The binder, a nanobody, covered two helices and their connecting loop on a bacterial plasmid stabilization protein. This surface had a hydrophobic middle bordered by polar, often acidic, side chains.

Target sequence: MTHVRFAPEVPDELAEAVLWYEARRQGLGSEFLDEVQATLPLIGRHPRSFPRLQDVDATLEIRRALLARFPYALVFLVREDEARVLAVAHAKRRPGYWLSRVRR

Starting binder: QVQLVESGGGMVQPGGSLRLSCAASGFTSSSNVSAWVRRAPGKGPEWVSTILSSSDRTYYADSVKGRFTISRDNAKNTLYLQMNSLKPEDTALYYCARGSLLAILNELRRGDYWGQGTQVTVSS

Predicted structure:
């Protein structure tokens, strides 16, 4: 099983997304967080079952797990013993804005 | 362990203002978020506002946006909620919380008891 961890920016990025939904309707942020938490173990067990991003440096194995109910993806870097979540990325964010997080 | 003590509640007329305080005692937390939560009579707890620990970004439930302001004083280890233009619907027991967002939202969902709180009553 691959160990899953967050890049340093991700906890706040996740909090911002959750709170945006909670502000709209009480409980909606909890639903968003539930989907993230259900996806993380799948990334850990089967990181390579998720599509690989093609528009990045070929030496970087970066993959994307789409959430089912929300227009967000978990973007993660796959390494030997680790999957590092680089971003909780809204579909409308500029692709690759999280690339600086690879080196952390 | 950190202990959180809310204060500043009271009775005010509609349109009035109150400022709530939340003093932390014990060790300084490096928690992800600080939040205000409220429980109206006969209702489950409702998230009100959050300020992120690593930035000065603030978030509000739509029902209070524009009327409430969350802030903190790190030197005093104190969280504040300035409440303006108060409405009868704001009547509730108000609690502060610190920790991970997951823990706070899970406690909201369970309806768990959050301690003493500070009562805000808005009536004519």
């Amino acid at each position: 099983m691959t160990h899953v961890r967050f890049a340093p920016e991700v906890p706040d990025e996740l909090a911002e997304a959750v709170l945006w939904y909670e502000a709209r309707r009480q409980g909606l942020g909890s639903e968003f967080l539930d989907e993230v938490q259900a996806t993380l173990p799948l990334i850990g067990r089967h990181p390579r079952s998720f599509p690989r991003l093609q528009d990045v440096d070929a030496t970087l194995e970066i993959r994307r797990a789409l959430l089912a109910r929300f227009p967000y993806a978990l973007v993660f870097l796959v390494r030997e013993d680790e999957a590092r979540v680089l971003a909780v990325a809204h579909a409308k964010r500029r692709p690759g804005y999280w690339l600086s997080r690879v080196r952390r | 362990q950190v202990q959180l003590v809310e204060s500043g509640g009271g009775m005010v007329q509609p349109g009035g203002s109150l400022r709530l305080s939340c003093a932390a005692s014990g060790f300084t937390s490096s928690s992800n978020v600080s939040a205000w939560v409220r429980r109206a009579p006969g209702k489950g707890p409702e998230w009100v506002s959050t300020i992120l620990s690593s930035s000065d970004r603030t978030y509000y439930a739509d029902s209070v946006k524009g009327r409430f302001t969350i802030s903190r004083d790190n030197a005093k280890n104190t969280l504040y909620l300035q409440m303006n233009s108060l409405k009868p619907e704001d009547t509730a027991l108000y609690y502060c919380a610190r920790g991970s967002l997951l823990a706070i939202l899970n406690e909201l969902r369970r309806g768990d008891y959050w301690g003493q709180g500070t009562q805000v009553t808005v009536s004519s």

All structures and binding outcomes here were predicted by computer, not measured. Numbering runs sequentially along each chain rather than by an antibody scheme. Every mutation was made in the template, meaning the best binder so far.

## Mutant 1: position 32

Serine went in place of Asn32, a CDR1 residue that grazed the target's Pro11, Asp12 and Ala15. With serine in the binder, predicted affinity roughly held, and the template stayed. Ser32 made no lasting contact, suggesting that those light touches contributed little.

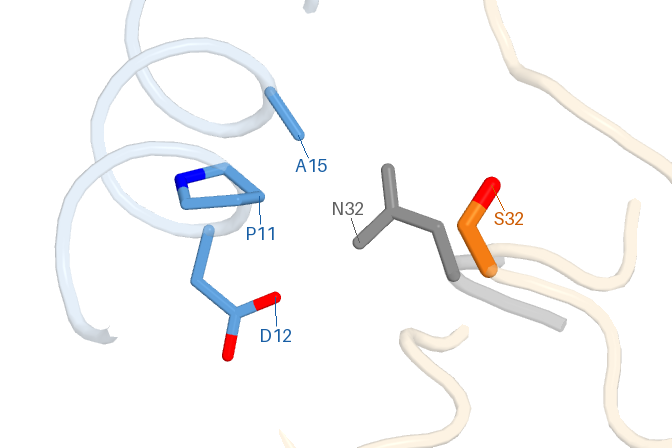
Serine (orange) in place of Asn32 (gray), with target Pro11, Asp12 and Ala15 (blue). Only one of the repeated predictions is pictured each time, with dashes for its possible hydrogen bonds; the text goes by what most predictions agree on, which may be fewer bonds.

## Mutant 2: position 32

Arginine went in place of Asn32, beside the same target residues. Predicted affinity stayed about the same, and asparagine remained. Arg32 only brushed target Pro11, apparently finding no partner for its charge.

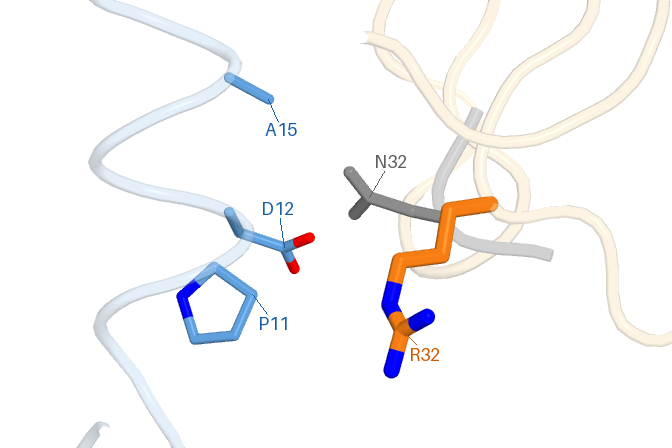
Arginine in place of Asn32, with target Pro11, Asp12 and Ala15.

## Mutant 3: position 105

Asparagine went in place of Leu105 in CDR3, which lightly touched target Val18, Glu22, Gly29, Ser30 and Leu33. The computed verdict was impairment, so leucine stayed. Asn105 hydrogen-bonded to target Ser30, but other contacts shifted, and binder Leu101 lost target Leu19. A polar amide probably suited this partly hydrophobic patch poorly.

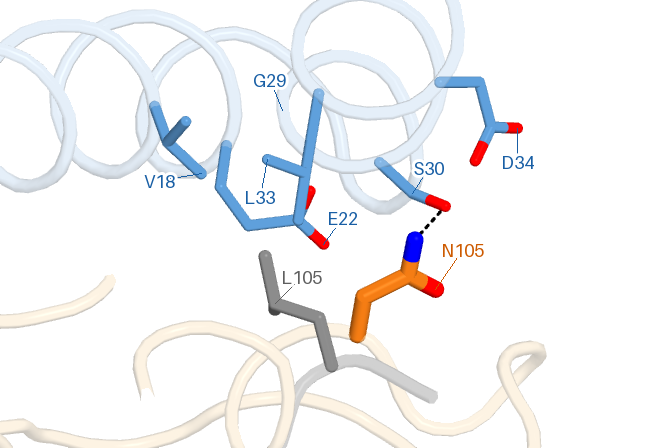
Asparagine in place of Leu105, with target Val18, Ser30 and Leu33.

## Mutant 4: positions 101 and 107

In CDR3, isoleucine went in place of Leu101, which lay against target Ala15, Val18 and Leu19, and arginine in place of Glu107, which had no stable contact. With both in the binder, predicted affinity rose, and this became the template. Ile101 kept the same partners, Arg107 found none, and binder Asn32 gained a hydrogen bond to the target's Pro11 backbone. This comparison could not separate the two mutations.

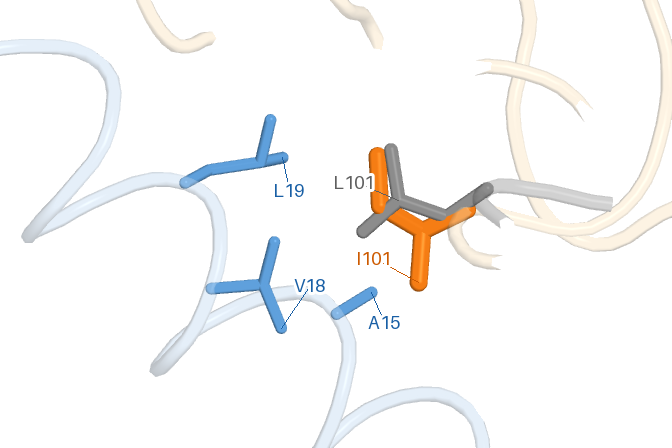
Isoleucine in place of Leu101, with target Ala15, Val18 and Leu19.

## Mutant 5: position 109

Phenylalanine went in place of Arg109 in CDR3, which formed a salt bridge with target Asp34. Predicted affinity went down, and arginine stayed. The ring met target Glu22, Gly29, Ser30 and Leu33, while binder Trp47 lost its backbone hydrogen bond to target Gln26. A large, wholly nonpolar group may have been mismatched with this polar edge.

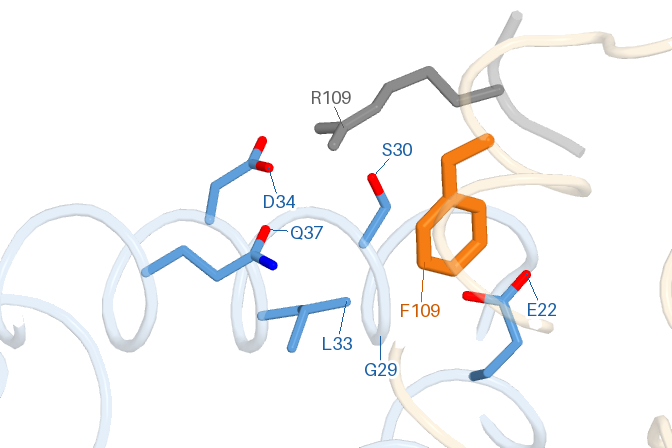
Phenylalanine in place of Arg109, with target Glu22, Ser30, Leu33 and Asp34.

## Mutant 6: positions 50 and 105

Leucine went in place of Thr50 in CDR2, which rested on target Leu19, and threonine in place of Leu105, then against target Val18, Gly29 and Leu33. The computed verdict was severe impairment, and neither was kept. The complex could not be modelled reliably, leaving no contacts to explain why.

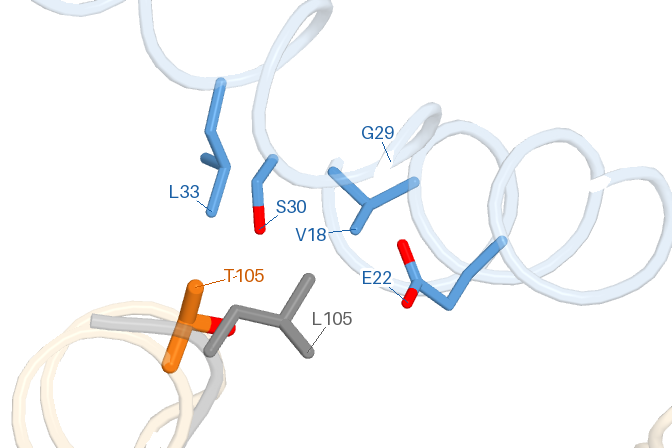
Threonine in place of Leu105, overlaid on the earlier pose, with target Val18, Gly29 and Leu33.

## Mutant 7: positions 57 and 109

Lysine went in place of Arg57 in CDR2, and alanine in place of Arg109. These arginines formed salt bridges with target Glu16 and Asp34, respectively. With both replaced, predicted affinity roughly held, and the template stayed. Lys57 preserved its bridge while Ala109 lost contact, so the bridge to Asp34 seemed dispensable.

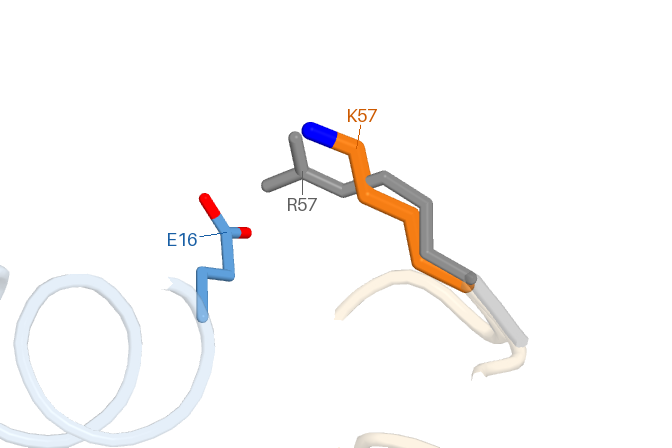
Lysine in place of Arg57, with target Glu16.

## Mutant 8: position 33

Leucine went in place of Val33 in CDR1, which grazed target Ala15. Predicted affinity went up, making this the template. The new leucine had no steady target partner, but binder Asp62 settled against target Ala23 and Arg24, and binder Pro45 took over from Trp47 in bonding to target Gln26. Some other contacts were lost. The benefit was probably indirect, through a shift in the binder's seating.

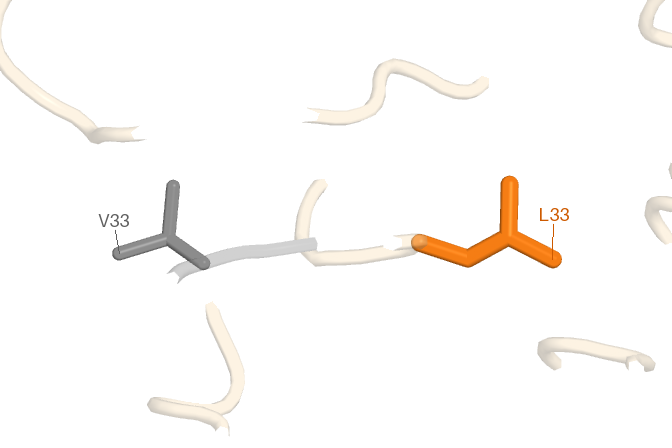
Leucine in place of Val33, with the old binder overlaid on the new pose and no target residue near enough to draw.

## Mutant 9: positions 33 and 105

Phenylalanine went in place of both binder Leu33, which lacked steady contact, and Leu105, then against target Glu22. The computed verdict was little change, and the template stayed. Phe33 reached target Ala15, and Phe105 covered target Val18, Leu19, Glu22 and Ser30. Either the added contacts mattered little or opposing effects cancelled.

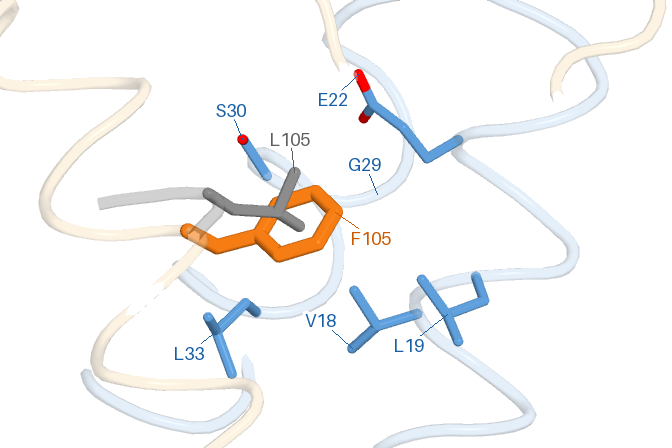
Phenylalanine in place of Leu105, with target Val18, Leu19, Glu22 and Ser30.

## Mutant 10: position 109

Leucine went in place of Arg109, which touched target Ser30 and paired with target Asp34. With leucine in the binder, predicted affinity fell sharply, and arginine stayed. Leu109 retained only Ser30, and binder Asp62 lost its packing against target Ala23 and Arg24. Since alanine had been tolerated, nonpolar bulk seemed a likelier cause than the missing bridge alone.

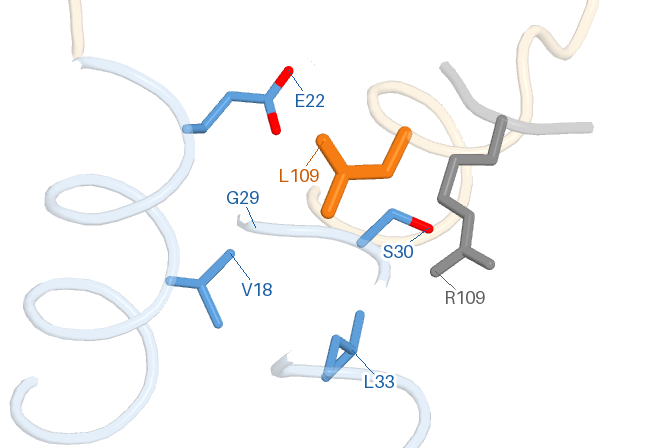
Leucine in place of Arg109, with the old binder overlaid on the new pose, near target Glu22, Ser30 and Leu33.

## Mutant 11: positions 57 and 106

Threonine went in place of Arg57, the partner of target Glu16, and valine in place of Asn106 in CDR3, which brushed target Leu33. Predicted affinity went down, and neither was kept. Neither new residue held a contact, and binder Tyr59 lost its hydrogen bond to Glu16. Depriving that carboxylate of partners may have hurt, though valine could also have contributed.

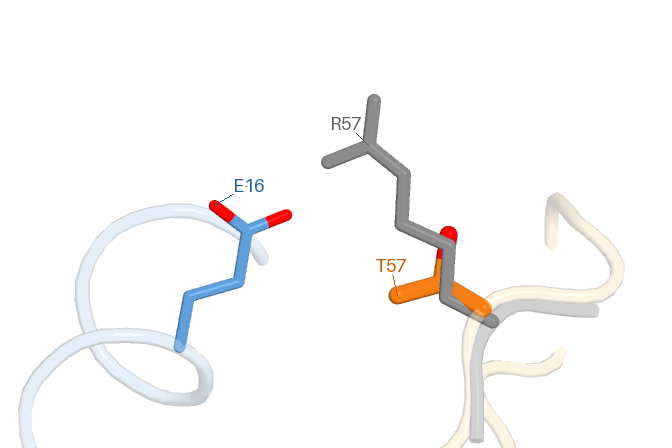
Threonine in place of Arg57, with target Glu16.

## Mutant 12: position 105

Phenylalanine alone went in place of Leu105, which leaned on target Glu22. The computed verdict was improvement, and this became the template. Phe105 spanned target Val18, Leu19, Glu22, Gly29 and Ser30, and binder Ile101 gained target Leu14. The broad ring probably filled the space between the helices better, a benefit that binder Phe33 had apparently offset in mutant 9.

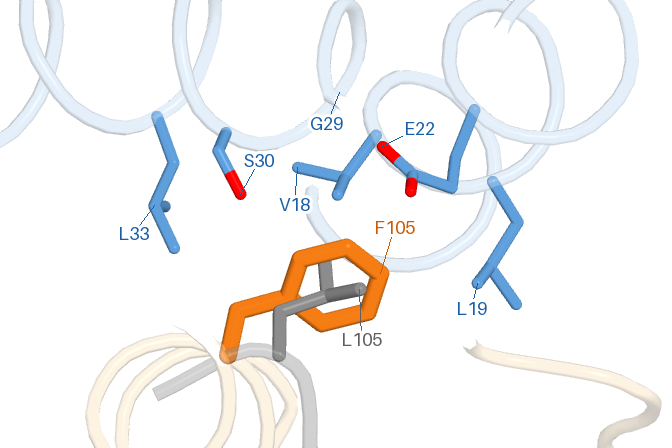
Phenylalanine in place of Leu105, with target Val18, Leu19, Glu22, Gly29 and Ser30.

## Mutant 13: positions 102 and 109

In CDR3, threonine went in place of Leu102, which lay against target Leu33 and Gln37, and tyrosine in place of Arg109, which engaged target Ser30 and Asp34. With both in the binder, predicted affinity rose, and both entered the template.

Thr102 made only faint contacts. Tyr109 rested on target Ser30 and hydrogen-bonded to the target's Glu22 and Gly27 backbone, while binder Arg110 took over the bridge to Asp34. The hydroxyl plausibly let a ring suit this polar edge where phenylalanine had not, although neither mutation was tested alone.

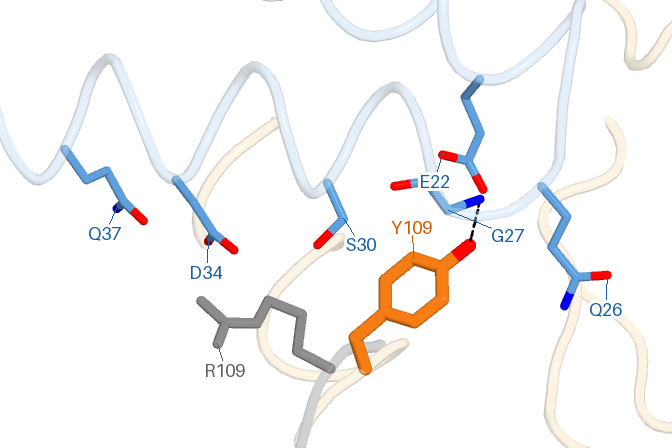
Tyrosine in place of Arg109, with target Glu22, Gly27, Ser30 and Asp34.

## Mutant 14: position 101

Leucine returned in place of Ile101, which covered target Leu14, Ala15, Val18 and Leu19. Predicted affinity went down, so isoleucine stayed. Leucine touched the same residues, but binder Asn32 lost its hydrogen bond to the target's Pro11 backbone, mirroring mutant 4. Isoleucine's branching near the backbone may have helped position the neighbouring loop.

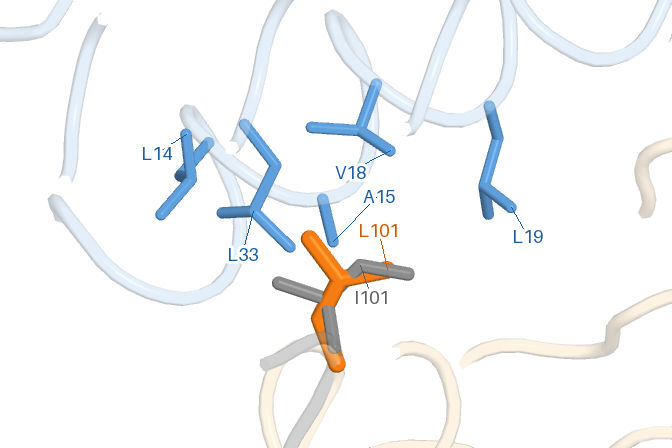
Leucine in place of Ile101, with target Leu14, Ala15, Val18 and Leu19.

## Mutant 15: position 57

Histidine went in place of Arg57, still bridged to target Glu16. The computed verdict was essentially no change, and arginine remained. His57 only skimmed Glu16, suggesting that this salt bridge was not essential and that its loss alone did not explain mutant 11.

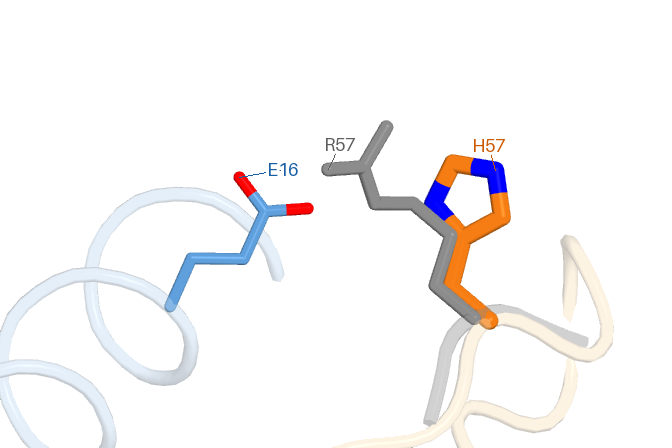
Histidine in place of Arg57, with target Glu16.

## Mutant 16: position 59

Phenylalanine went in place of Tyr59 in CDR2, which lay across target Glu16 and Leu19 and hydrogen-bonded to the former. With the hydroxyl removed, predicted affinity roughly held, and the template stayed. Phe59 kept the packing, so the ring probably mattered more than the hydrogen bond.

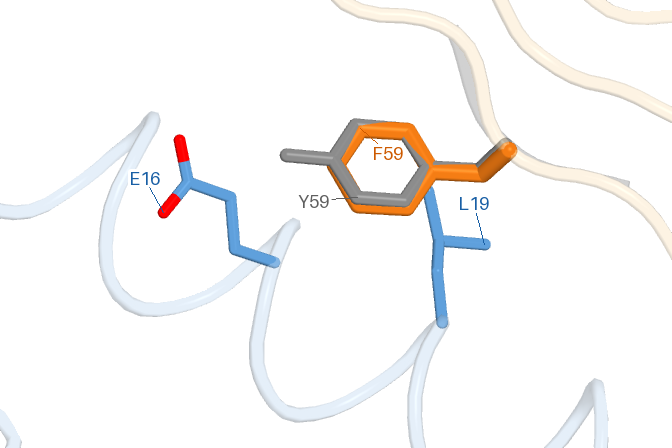
Phenylalanine in place of Tyr59, with target Glu16 and Leu19.

## Mutant 17: positions 50 and 105

Tryptophan went in place of Thr50, which touched target Leu19, and leucine in place of Phe105, which spanned both target helices. Predicted affinity went down steeply, and neither was kept. Trp50 still met Leu19, but Leu105 made only glancing contacts, and the binder's framework lost contacts with target Ala23 and Gln26. Crowding at position 50 and underfilling at 105 may both have contributed.

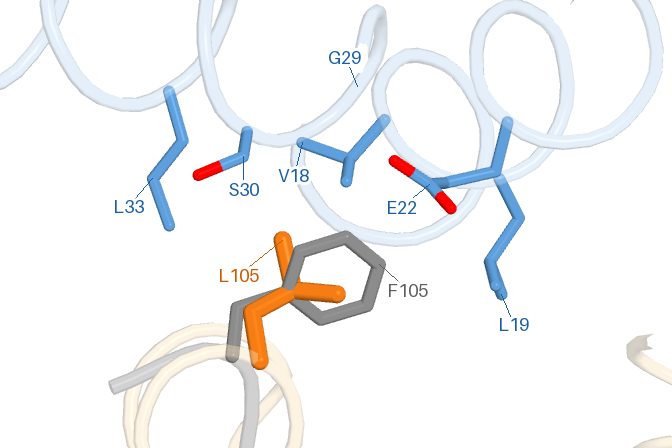
Leucine in place of Phe105, with target Val18, Leu19, Glu22, Gly29, Ser30 and Leu33.

## Mutant 18: positions 33 and 50

Phenylalanine went in place of binder Leu33, then grazing target Ala15, and leucine in place of Thr50, against target Leu19. The computed verdict was severe impairment, and the template stayed. Phe33 met target Pro11 and Ala15, and Leu50 kept Leu19, but binder Asn32 lost its hydrogen bonds to target Pro11 and Asp12. Added bulk at either position may have displaced CDR1.

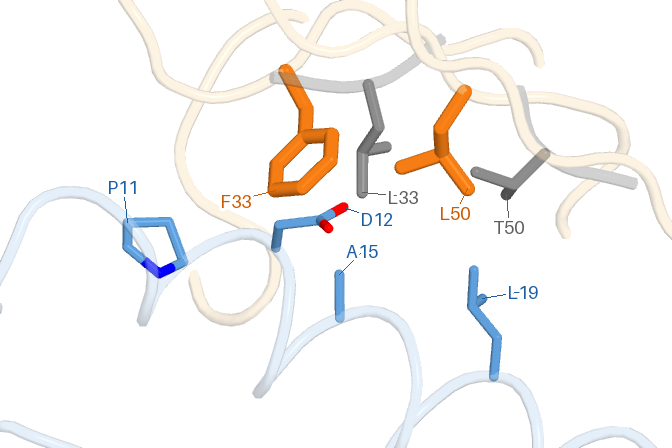
Phenylalanine in place of binder Leu33 and leucine in place of Thr50, with target Pro11, Asp12, Ala15 and Leu19.

## The resulting design

Mutant 13 was the best overall, with a confidently modelled interface and far better predicted binding than the start. It carried Leu33, Ile101, Thr102, Phe105, Arg107 and Tyr109.

Final binder: QVQLVESGGGMVQPGGSLRLSCAASGFTSSSNLSAWVRRAPGKGPEWVSTILSSSDRTYYADSVKGRFTISRDNAKNTLYLQMNSLKPEDTALYYCARGSITAIFNRLYRGDYWGQGTQVTVSS

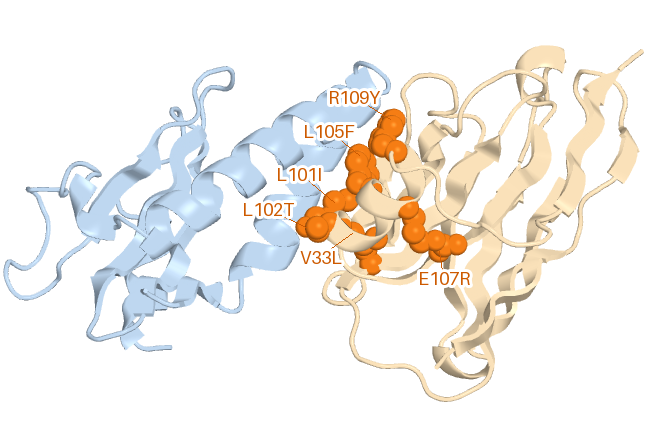
The whole final complex, with the target pale blue, the binder pale orange and the mutated side chains as orange spheres.

The predictions favored a close hydrophobic fit around target Val18 and Leu19, with isoleucine at binder position 101 and phenylalanine at 105, each preferred to leucine. At the polar edge, they favored a binder whose Tyr109, introduced alongside Thr102, bonded to target Glu22 and Gly27 while its Arg110 paired with target Asp34. Leucine did best at binder position 33, apparently indirectly.

The binder's framework residues 45 to 47 and Asp62 supported the interface around target Ala23 and Gln26. Near target Glu16, either aromatic ring served at binder position 59, and the salt bridge from 57 or the hydrogen bond from 59 could be spared individually. The predictions argued against losing both together, against small polar residues at binder position 105, and against bulky, wholly nonpolar ones at 109. They also favored keeping the binder's compact Thr50: every mutant that enlarged it fared far worse, although each carried a second mutation.